The starting design is a 78-residue helical minibinder that lies against a lysine- and arginine-rich face of its target, the ribonuclease P protein component from Alphaproteobacteria. All structures here are modeled, so every effect on binding is a prediction rather than a measurement.

Target sequence: MRYNELGLVRLKRRVDFLRVARAGRRFAAPGLVLQVAEGQASGAGKGMEATVGIGFTASKKVGNAVARNRIKRRLRAAVTEVMPKHAAPHRDYVLIGRKATLRRSYADLLADLLTALRRTKSLAGEAETGAAL

Starting design: DEGDDDIDEIGDEMMRMIAREVLRYVRENRIRSPSALHRLLKRYFGADLDIMLEFMREVAEDEEDRRLIDRALEALQQ

Co-folded model of the target and the binder:
Amino acid sequence: MRYNELGLVRLKRRVDFLRVARAGRRFAAPGLVLQVAEGQASGAGKGMEATVGIGFTASKKVGNAVARNRIKRRLRAAVTEVMPKHAAPHRDYVLIGRKATLRRSYADLLADLLTALRRTKSLAGEAETGAAL
Amino acid sequence: DEGDDDIDEIGDEMMRMIAREVLRYVRENRIRSPSALHRLLKRYFGADLDIMLEFMREVAEDEEDRRLIDRALEALQQ
């Protein structure tokens, strides 16, 4: 089975982060906040190879630079595992780290991300569930 | 790293934008007690509701809002 996975494109520009925040679609899970906007970073036309934009940030209030980098690394790992198979295409996502991100188990972070995708109507879970994963 | 600090400044800006939206919701729905505010913020920000309160404090322009937020912050330390 050549299962197609979404291409993940890293969002790095301030304008992309702010655009996603302004879209107003977000969910705060215990280990992360997920924000979603209809995609512009994909650049893909209708029906083309699907990509999604992914950005990571953590407020300076959650810890020092070492803590924030660890938070972002843990979120990046969760994203790499979950998003290619489970995220809806043609959207841009920003994950905001939280204090709890550091101490939450990795399994719980994965569950948080899946819950956040579902709650923002960004889960491709119908295909995942129906496809006998 | 310093590049990560630039991105996290953007994260702070995003949280301020969210905080402004929360304050608008709070005003429109007449949420004026610390306990009601805590329930709202816990639903969406969980254990990080203290951080959201701090951002709301930074962006609040109305003294009544500031007093509400200050009382909510004090209640967290109880």

The binder's first helix runs along target residues Thr57 to Lys60 and sets nonpolar side chains against the target helix bearing Phe17 and Ala21. The end of the binder's second helix and the following loop meet target Arg98 and Lys99, while its third helix covers target Lys61 and Val62. Each candidate is built from, and compared with, the best design so far, called the template.

The first candidate has arginine in place of both Met15, which grazes target Ile96, and Phe55, which rests on target Ser59 and Lys61. It scores far below the template. No reliable bound arrangement emerges. Added positive charge may be repelled by this basic surface, but the effects of the two replacements cannot be separated.

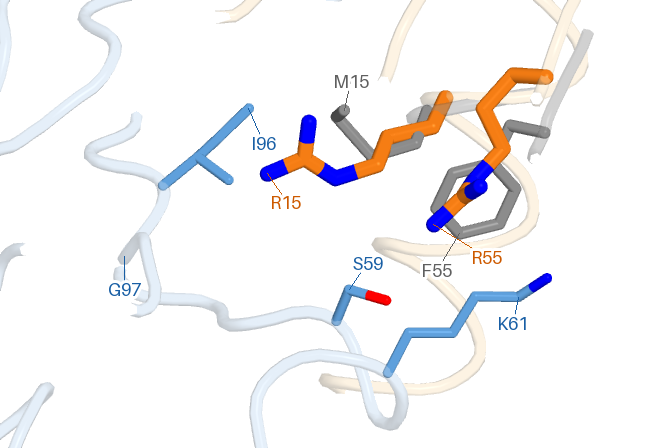
Arginine in place of Met15 and Phe55 near target Ser59, Lys61 and Ile96, with old side chains gray, new ones orange and target residues blue. In every panel, a dashed line is a polar contact in that particular model; some don't hold up in repeat predictions, and the text doesn't count them.

Glutamate in place of Asp4 lengthens a first-helix side chain that lies against target Lys72 and forms a salt bridge with it. The ranking is about the same, and the template stays. Glu4 keeps the salt bridge without the packing, suggesting that either acid serves here.

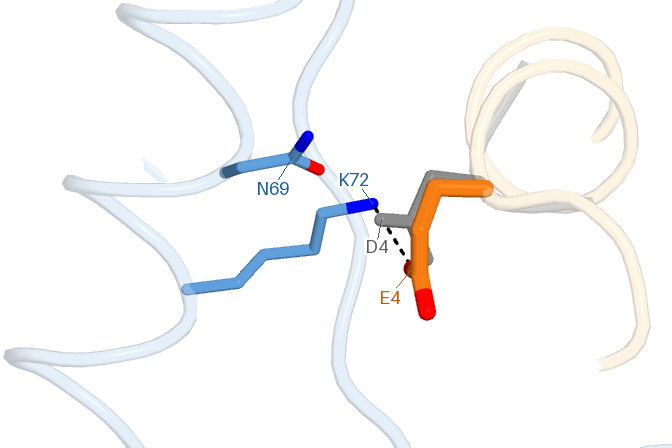
Glutamate in place of Asp4, with target Asn69 and Lys72.

Isoleucine in place of Asp48 changes a loop residue that packs and pairs its charge with target Arg98 and hydrogen-bonds to the backbone of target Lys99. Predicted binding is weaker. The binder can no longer be placed with confidence, plausibly because a hydrocarbon side chain supplies neither polar interaction.

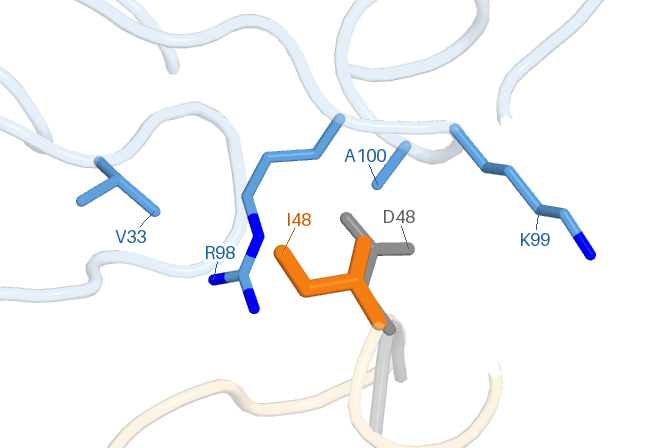
Isoleucine in place of Asp48, laid onto the template's pose beside target Arg98 and Lys99.

The next candidate puts tryptophan in place of Glu13, the first-helix salt-bridge partner of target Arg14. It scores about level with the template and is not kept. Trp13 lies against target Leu18 and Ala21, so new nonpolar contact may offset the lost charge pair, or that pair may contribute little.

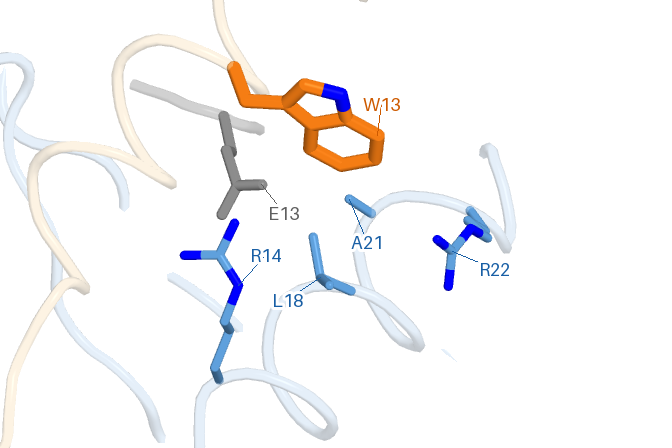
Tryptophan in place of Glu13, with target Arg14, Leu18 and Ala21.

Lysine in place of the same Glu13 comes together with isoleucine in place of Met14, which touches target Phe17, Ala21 and Val94. This candidate ranks higher and becomes the template. Lys13 and the binder's Ile10 now contact target Leu18, and Ile14 sits on target Ala21. A better fit along this target helix may outweigh the like charges of Lys13 and target Arg14 lying close together, although neither replacement can be credited alone.

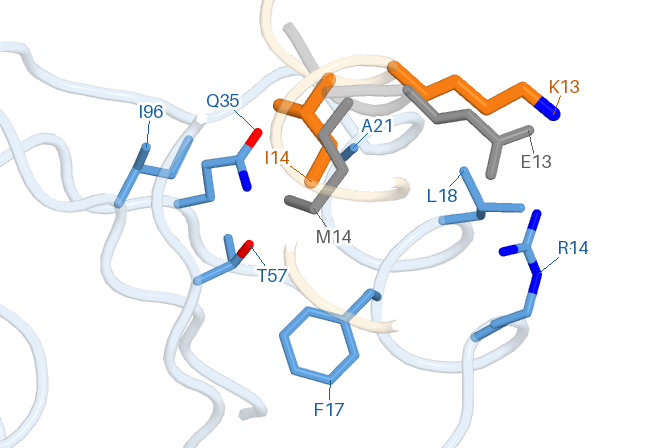
Lysine in place of Glu13 and isoleucine in place of Met14, with target Arg14, Phe17, Leu18 and Ala21.

In the third helix, tyrosine in place of Ile51 alters a residue nestled among target Lys61, Val62 and Lys99. The candidate underperforms in silico. Tyr51 only skims the target, and the salt bridges from binder Asp50 to target Lys99 and from binder Glu54 to target Lys61 disappear. The ring probably fits poorly where the compact isoleucine sits.

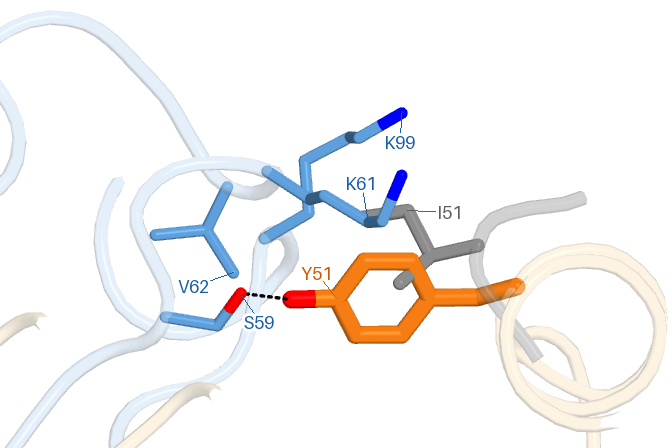
Tyrosine in place of Ile51, with target Ser59, Lys61, Val62 and Lys99.

Asparagine in place of Asp50 removes the charge that pairs with target Lys99. The replacement is predicted to be harmless, but it is not carried forward. Asn50 makes no lasting contact, while binder Asp48 gains packing against target Arg98. The salt bridge therefore seems dispensable by itself.

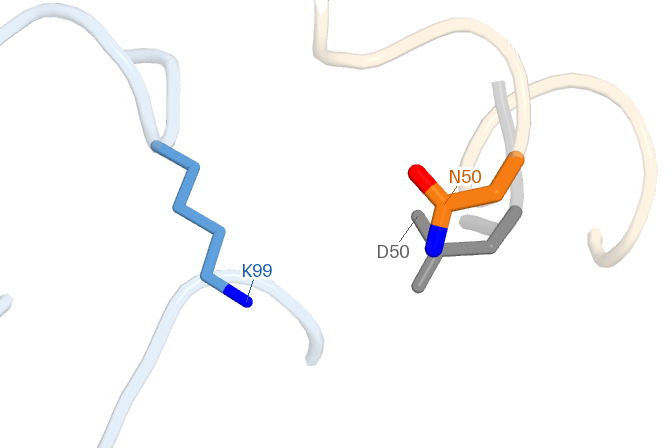
Asparagine in place of Asp50, with target Lys99.

Another candidate combines alanine in place of Asp5, which forms a salt bridge with target Arg68, and leucine in place of Ile51, which contacts target Lys61, Val62 and Lys99. It ranks lower. Ala5 has no stable partner, Leu51 reaches only Lys61, and binder Asp8 loses its hydrogen bonds to target Thr57 and Ala58. Either the missing charge or the altered branching could be responsible.

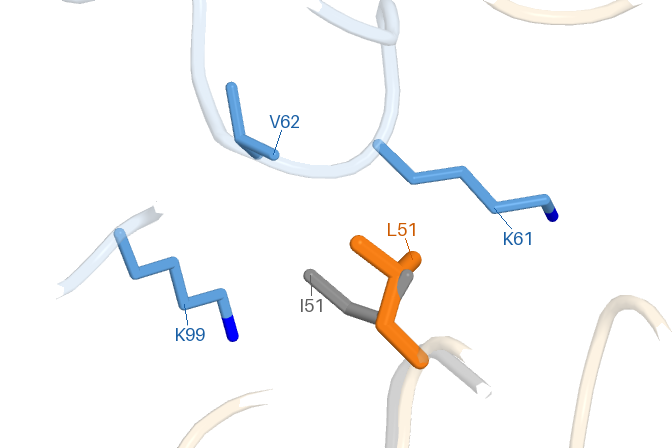
Leucine in place of Ile51, with target Lys61, Val62 and Lys99.

Tryptophan in place of Ile18 enlarges a first-helix residue that leans on Arg26 in a target strand. Predicted binding is stronger, and this becomes the template. Trp18 contacts target Val33 as well as Arg26. The broad indole ring probably covers the strand surface more fully, making up for the contacts that binder Ile10 and Met17 lose with target Leu18 and Ala21.

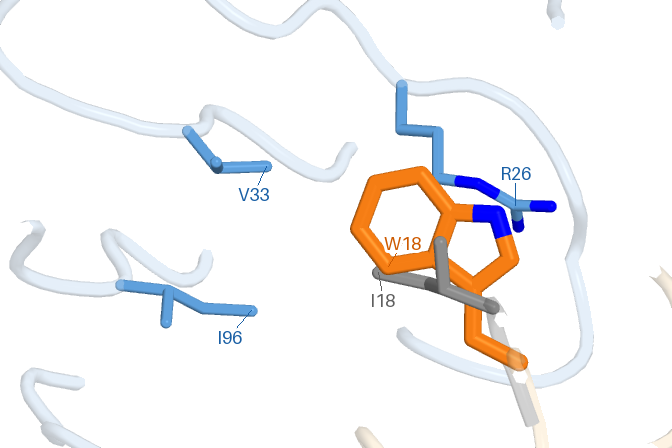
Tryptophan in place of Ile18, with target Arg26, Val33 and Ile96.

Tyrosine in place of Trp18 then puts a different aromatic ring at the position spanning target Arg26 and Val33. The candidate scores far below the template. Tyr18 keeps Arg26 and hydrogen-bonds to target Gln35, but it misses Val33, and binder Ile14 loses contact with target Phe17. The size and shape of the indole appear to matter more than aromatic character alone.

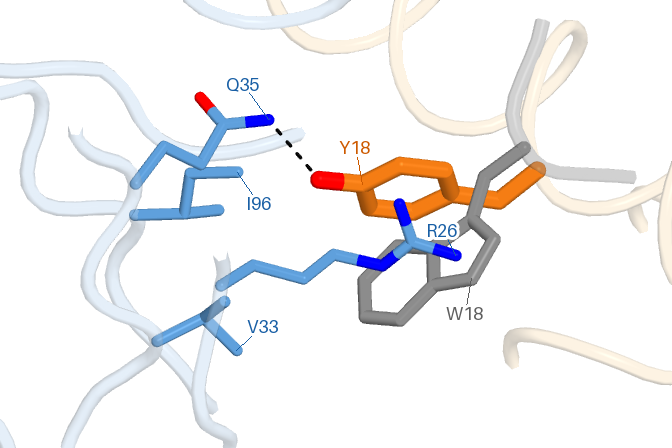
Tyrosine in place of Trp18, with target Arg26, Val33 and Gln35.

Leucine in place of Asp48 revisits the loop residue that lies against target Arg98 and forms a salt bridge with it. The replacement is predicted to be very harmful. As with isoleucine, modeling yields no dependable complex, which supports the inference that nonpolar bulk cannot stand in for this carboxylate.

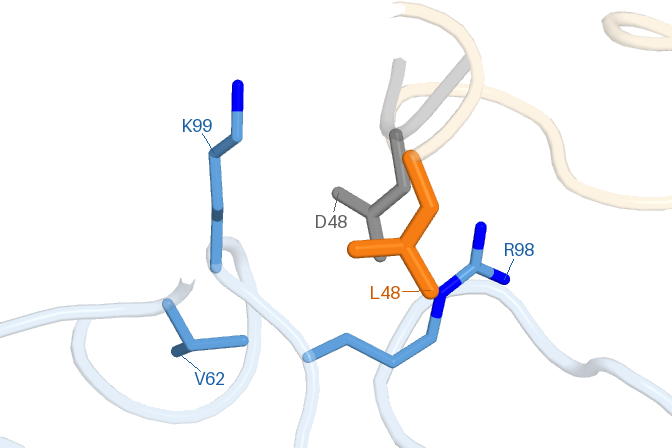
Leucine in place of Asp48, laid onto the template's pose beside target Val62, Arg98 and Lys99.

Tyrosine in place of Ile51 recurs on the template carrying Trp18, where the isoleucine still touches target Lys61, Val62 and Lys99. It ranks far lower. Tyr51 contacts only Lys61, binder Asp50 and Glu54 again lose their salt bridges, and binder Phe55 leaves target Ser59. The larger ring seems to unsettle its neighbors along the third helix.

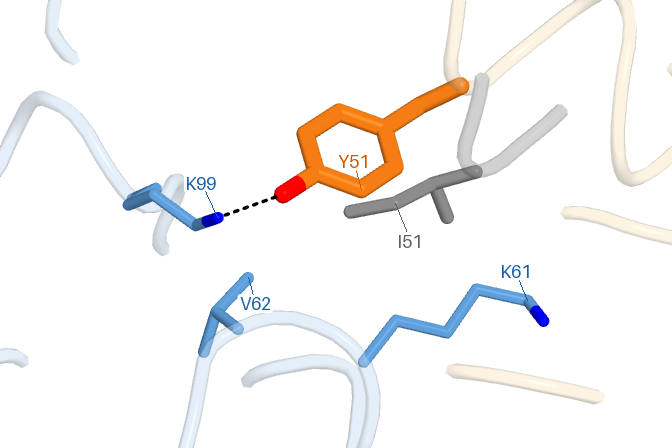
Tyrosine in place of Ile51, with target Lys61, Val62 and Lys99.

Glutamine in place of Glu9 neutralizes a first-helix residue that only brushes target Lys60 in this template. Predicted binding is essentially unchanged, and the template is retained. Gln9 makes equally slight contact, which may explain the tolerance, even though the backbone hydrogen bond from binder Gly11 to target Thr57 is lost.

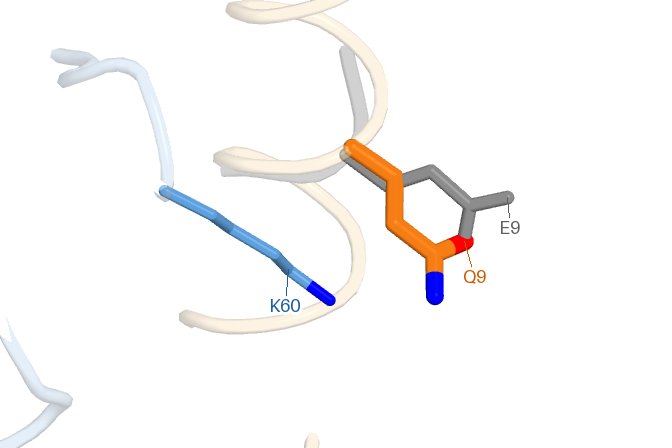
Glutamine in place of Glu9, with target Lys60.

Lysine in place of Ile51 puts a flexible, charged chain at the site formed by target Lys61, Val62 and Lys99. The candidate underperforms by a wide margin in silico. Lys51 hardly reaches the two target lysines, and binder Glu54 and Phe55 lose packing with target Lys61 and Ser59, respectively. Charge repulsion and the loss of a snug nonpolar fit are both likely causes.

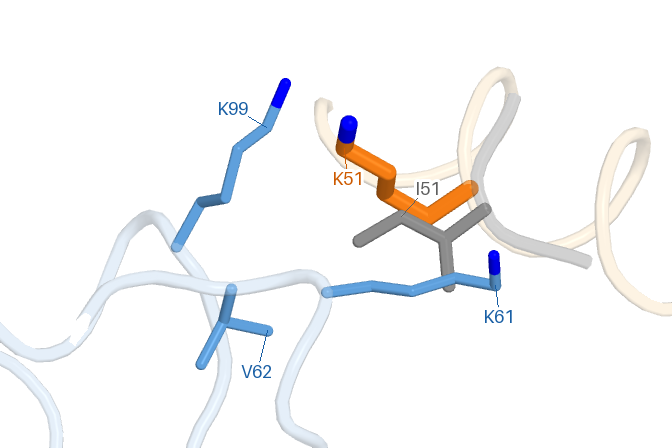
Lysine in place of Ile51, with target Lys61, Val62 and Lys99.

One helical turn along, tryptophan in place of Glu54 changes a residue that engages target Lys61 through packing and a salt bridge. The candidate ranks alongside the template, which stays. Trp54 still lies against Lys61, although that lysine also loses its salt bridge with binder Glu58. Contact between the ring and the lysine chain may compensate.

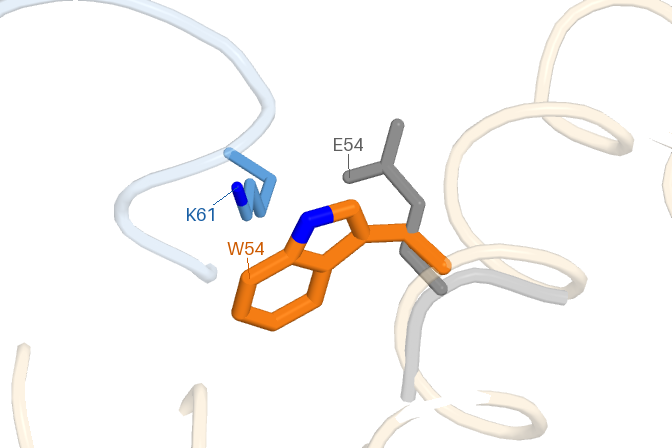
Tryptophan in place of Glu54, with target Lys61.

In the second helix, glutamine in place of Phe45 alters a residue whose backbone hydrogen-bonds to target Arg98. This candidate outperforms the template in silico and succeeds it. Gln45 makes the same backbone bond, so the contacts do not explain the gain.

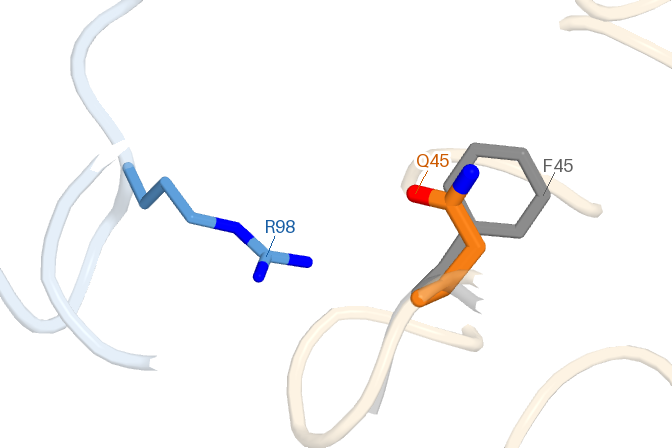
Glutamine in place of Phe45, with target Arg98.

Tyrosine in place of Val22 changes a first-helix residue with no consistent target contact. The replacement is predicted to be helpful and is carried forward. Tyr22 hydrogen-bonds to target Arg26, binder Trp18 gains contact with target Gln35 and Ile96, and the backbone of binder Ala47 bonds to target Arg98, though binder Asp48 loses its packing there. The longer side chain probably reaches a partner that valine cannot and helps seat the nearby tryptophan.

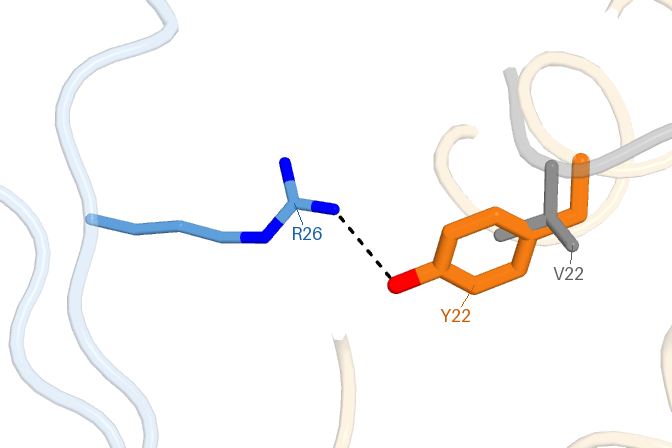
Tyrosine in place of Val22, with target Arg26.

A further candidate has histidine in place of Ile14, which contacts target Ala21 and Ile96, and serine in place of Phe55, which covers target Ser59 and Lys61. Predicted binding is much weaker. His14 meets target Leu18 and Ala21 but not Ile96, Ser55 scarcely reaches Lys61, and binder Ile7 and Asp8 lose some of their packing. Reduced nonpolar contact at either replaced position could account for the drop.

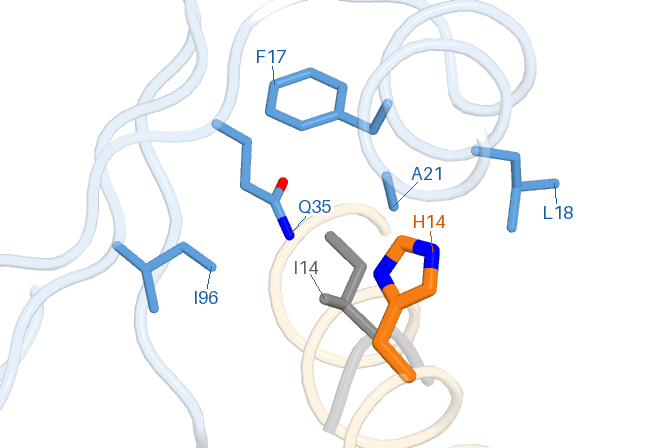
Histidine in place of Ile14, with target Phe17, Leu18, Ala21 and Ile96.

The best design overall is the template carrying Lys13, Ile14, Trp18, Tyr22 and Gln45. It scores far above the starting design, and its interface is predicted with confidence.

Final design: DEGDDDIDEIGDKIMRMWAREYLRYVRENRIRSPSALHRLLKRYQGADLDIMLEFMREVAEDEEDRRLIDRALEALQQ

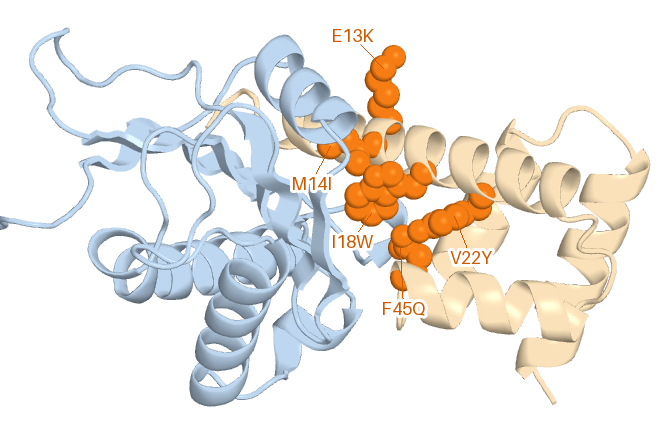
The whole final complex, with the target pale blue, the binder pale orange and side chains that differ from the start as orange spheres.

Against this target, the predictions favor a binder that combines well-placed acids with closely fitted nonpolar side chains. In the first helix, Asp8 and Asp12 hydrogen-bond to the target segment from Thr57 to Lys60, and Ile7 and Ile10 cover target Phe17, although none of these binder positions is varied here. Farther along, the favored residues are tryptophan at 18, spread over the target's strands, and tyrosine at 22, bonded to target Arg26. Lys13 and Ile14 are favored as a pair, and glutamine is preferred to phenylalanine at 45 for no evident structural reason. The binder's loop is best served by aspartate at 48, facing target Arg98, and its third helix by a compact, branched isoleucine at 51. Phe55 is probably worth keeping, though its replacements come only in combination with others.

The predictions disfavor aliphatic residues at binder position 48, tyrosine or lysine at 51, and tyrosine at 18, along with the pairings of Arg15 with Arg55, Ala5 with Leu51, and His14 with Ser55. Binder positions 4, 9, 13, 50 and 54 each tolerate the single replacement tried, so even on this basic surface, the placement of an acid appears to matter more than keeping every salt bridge.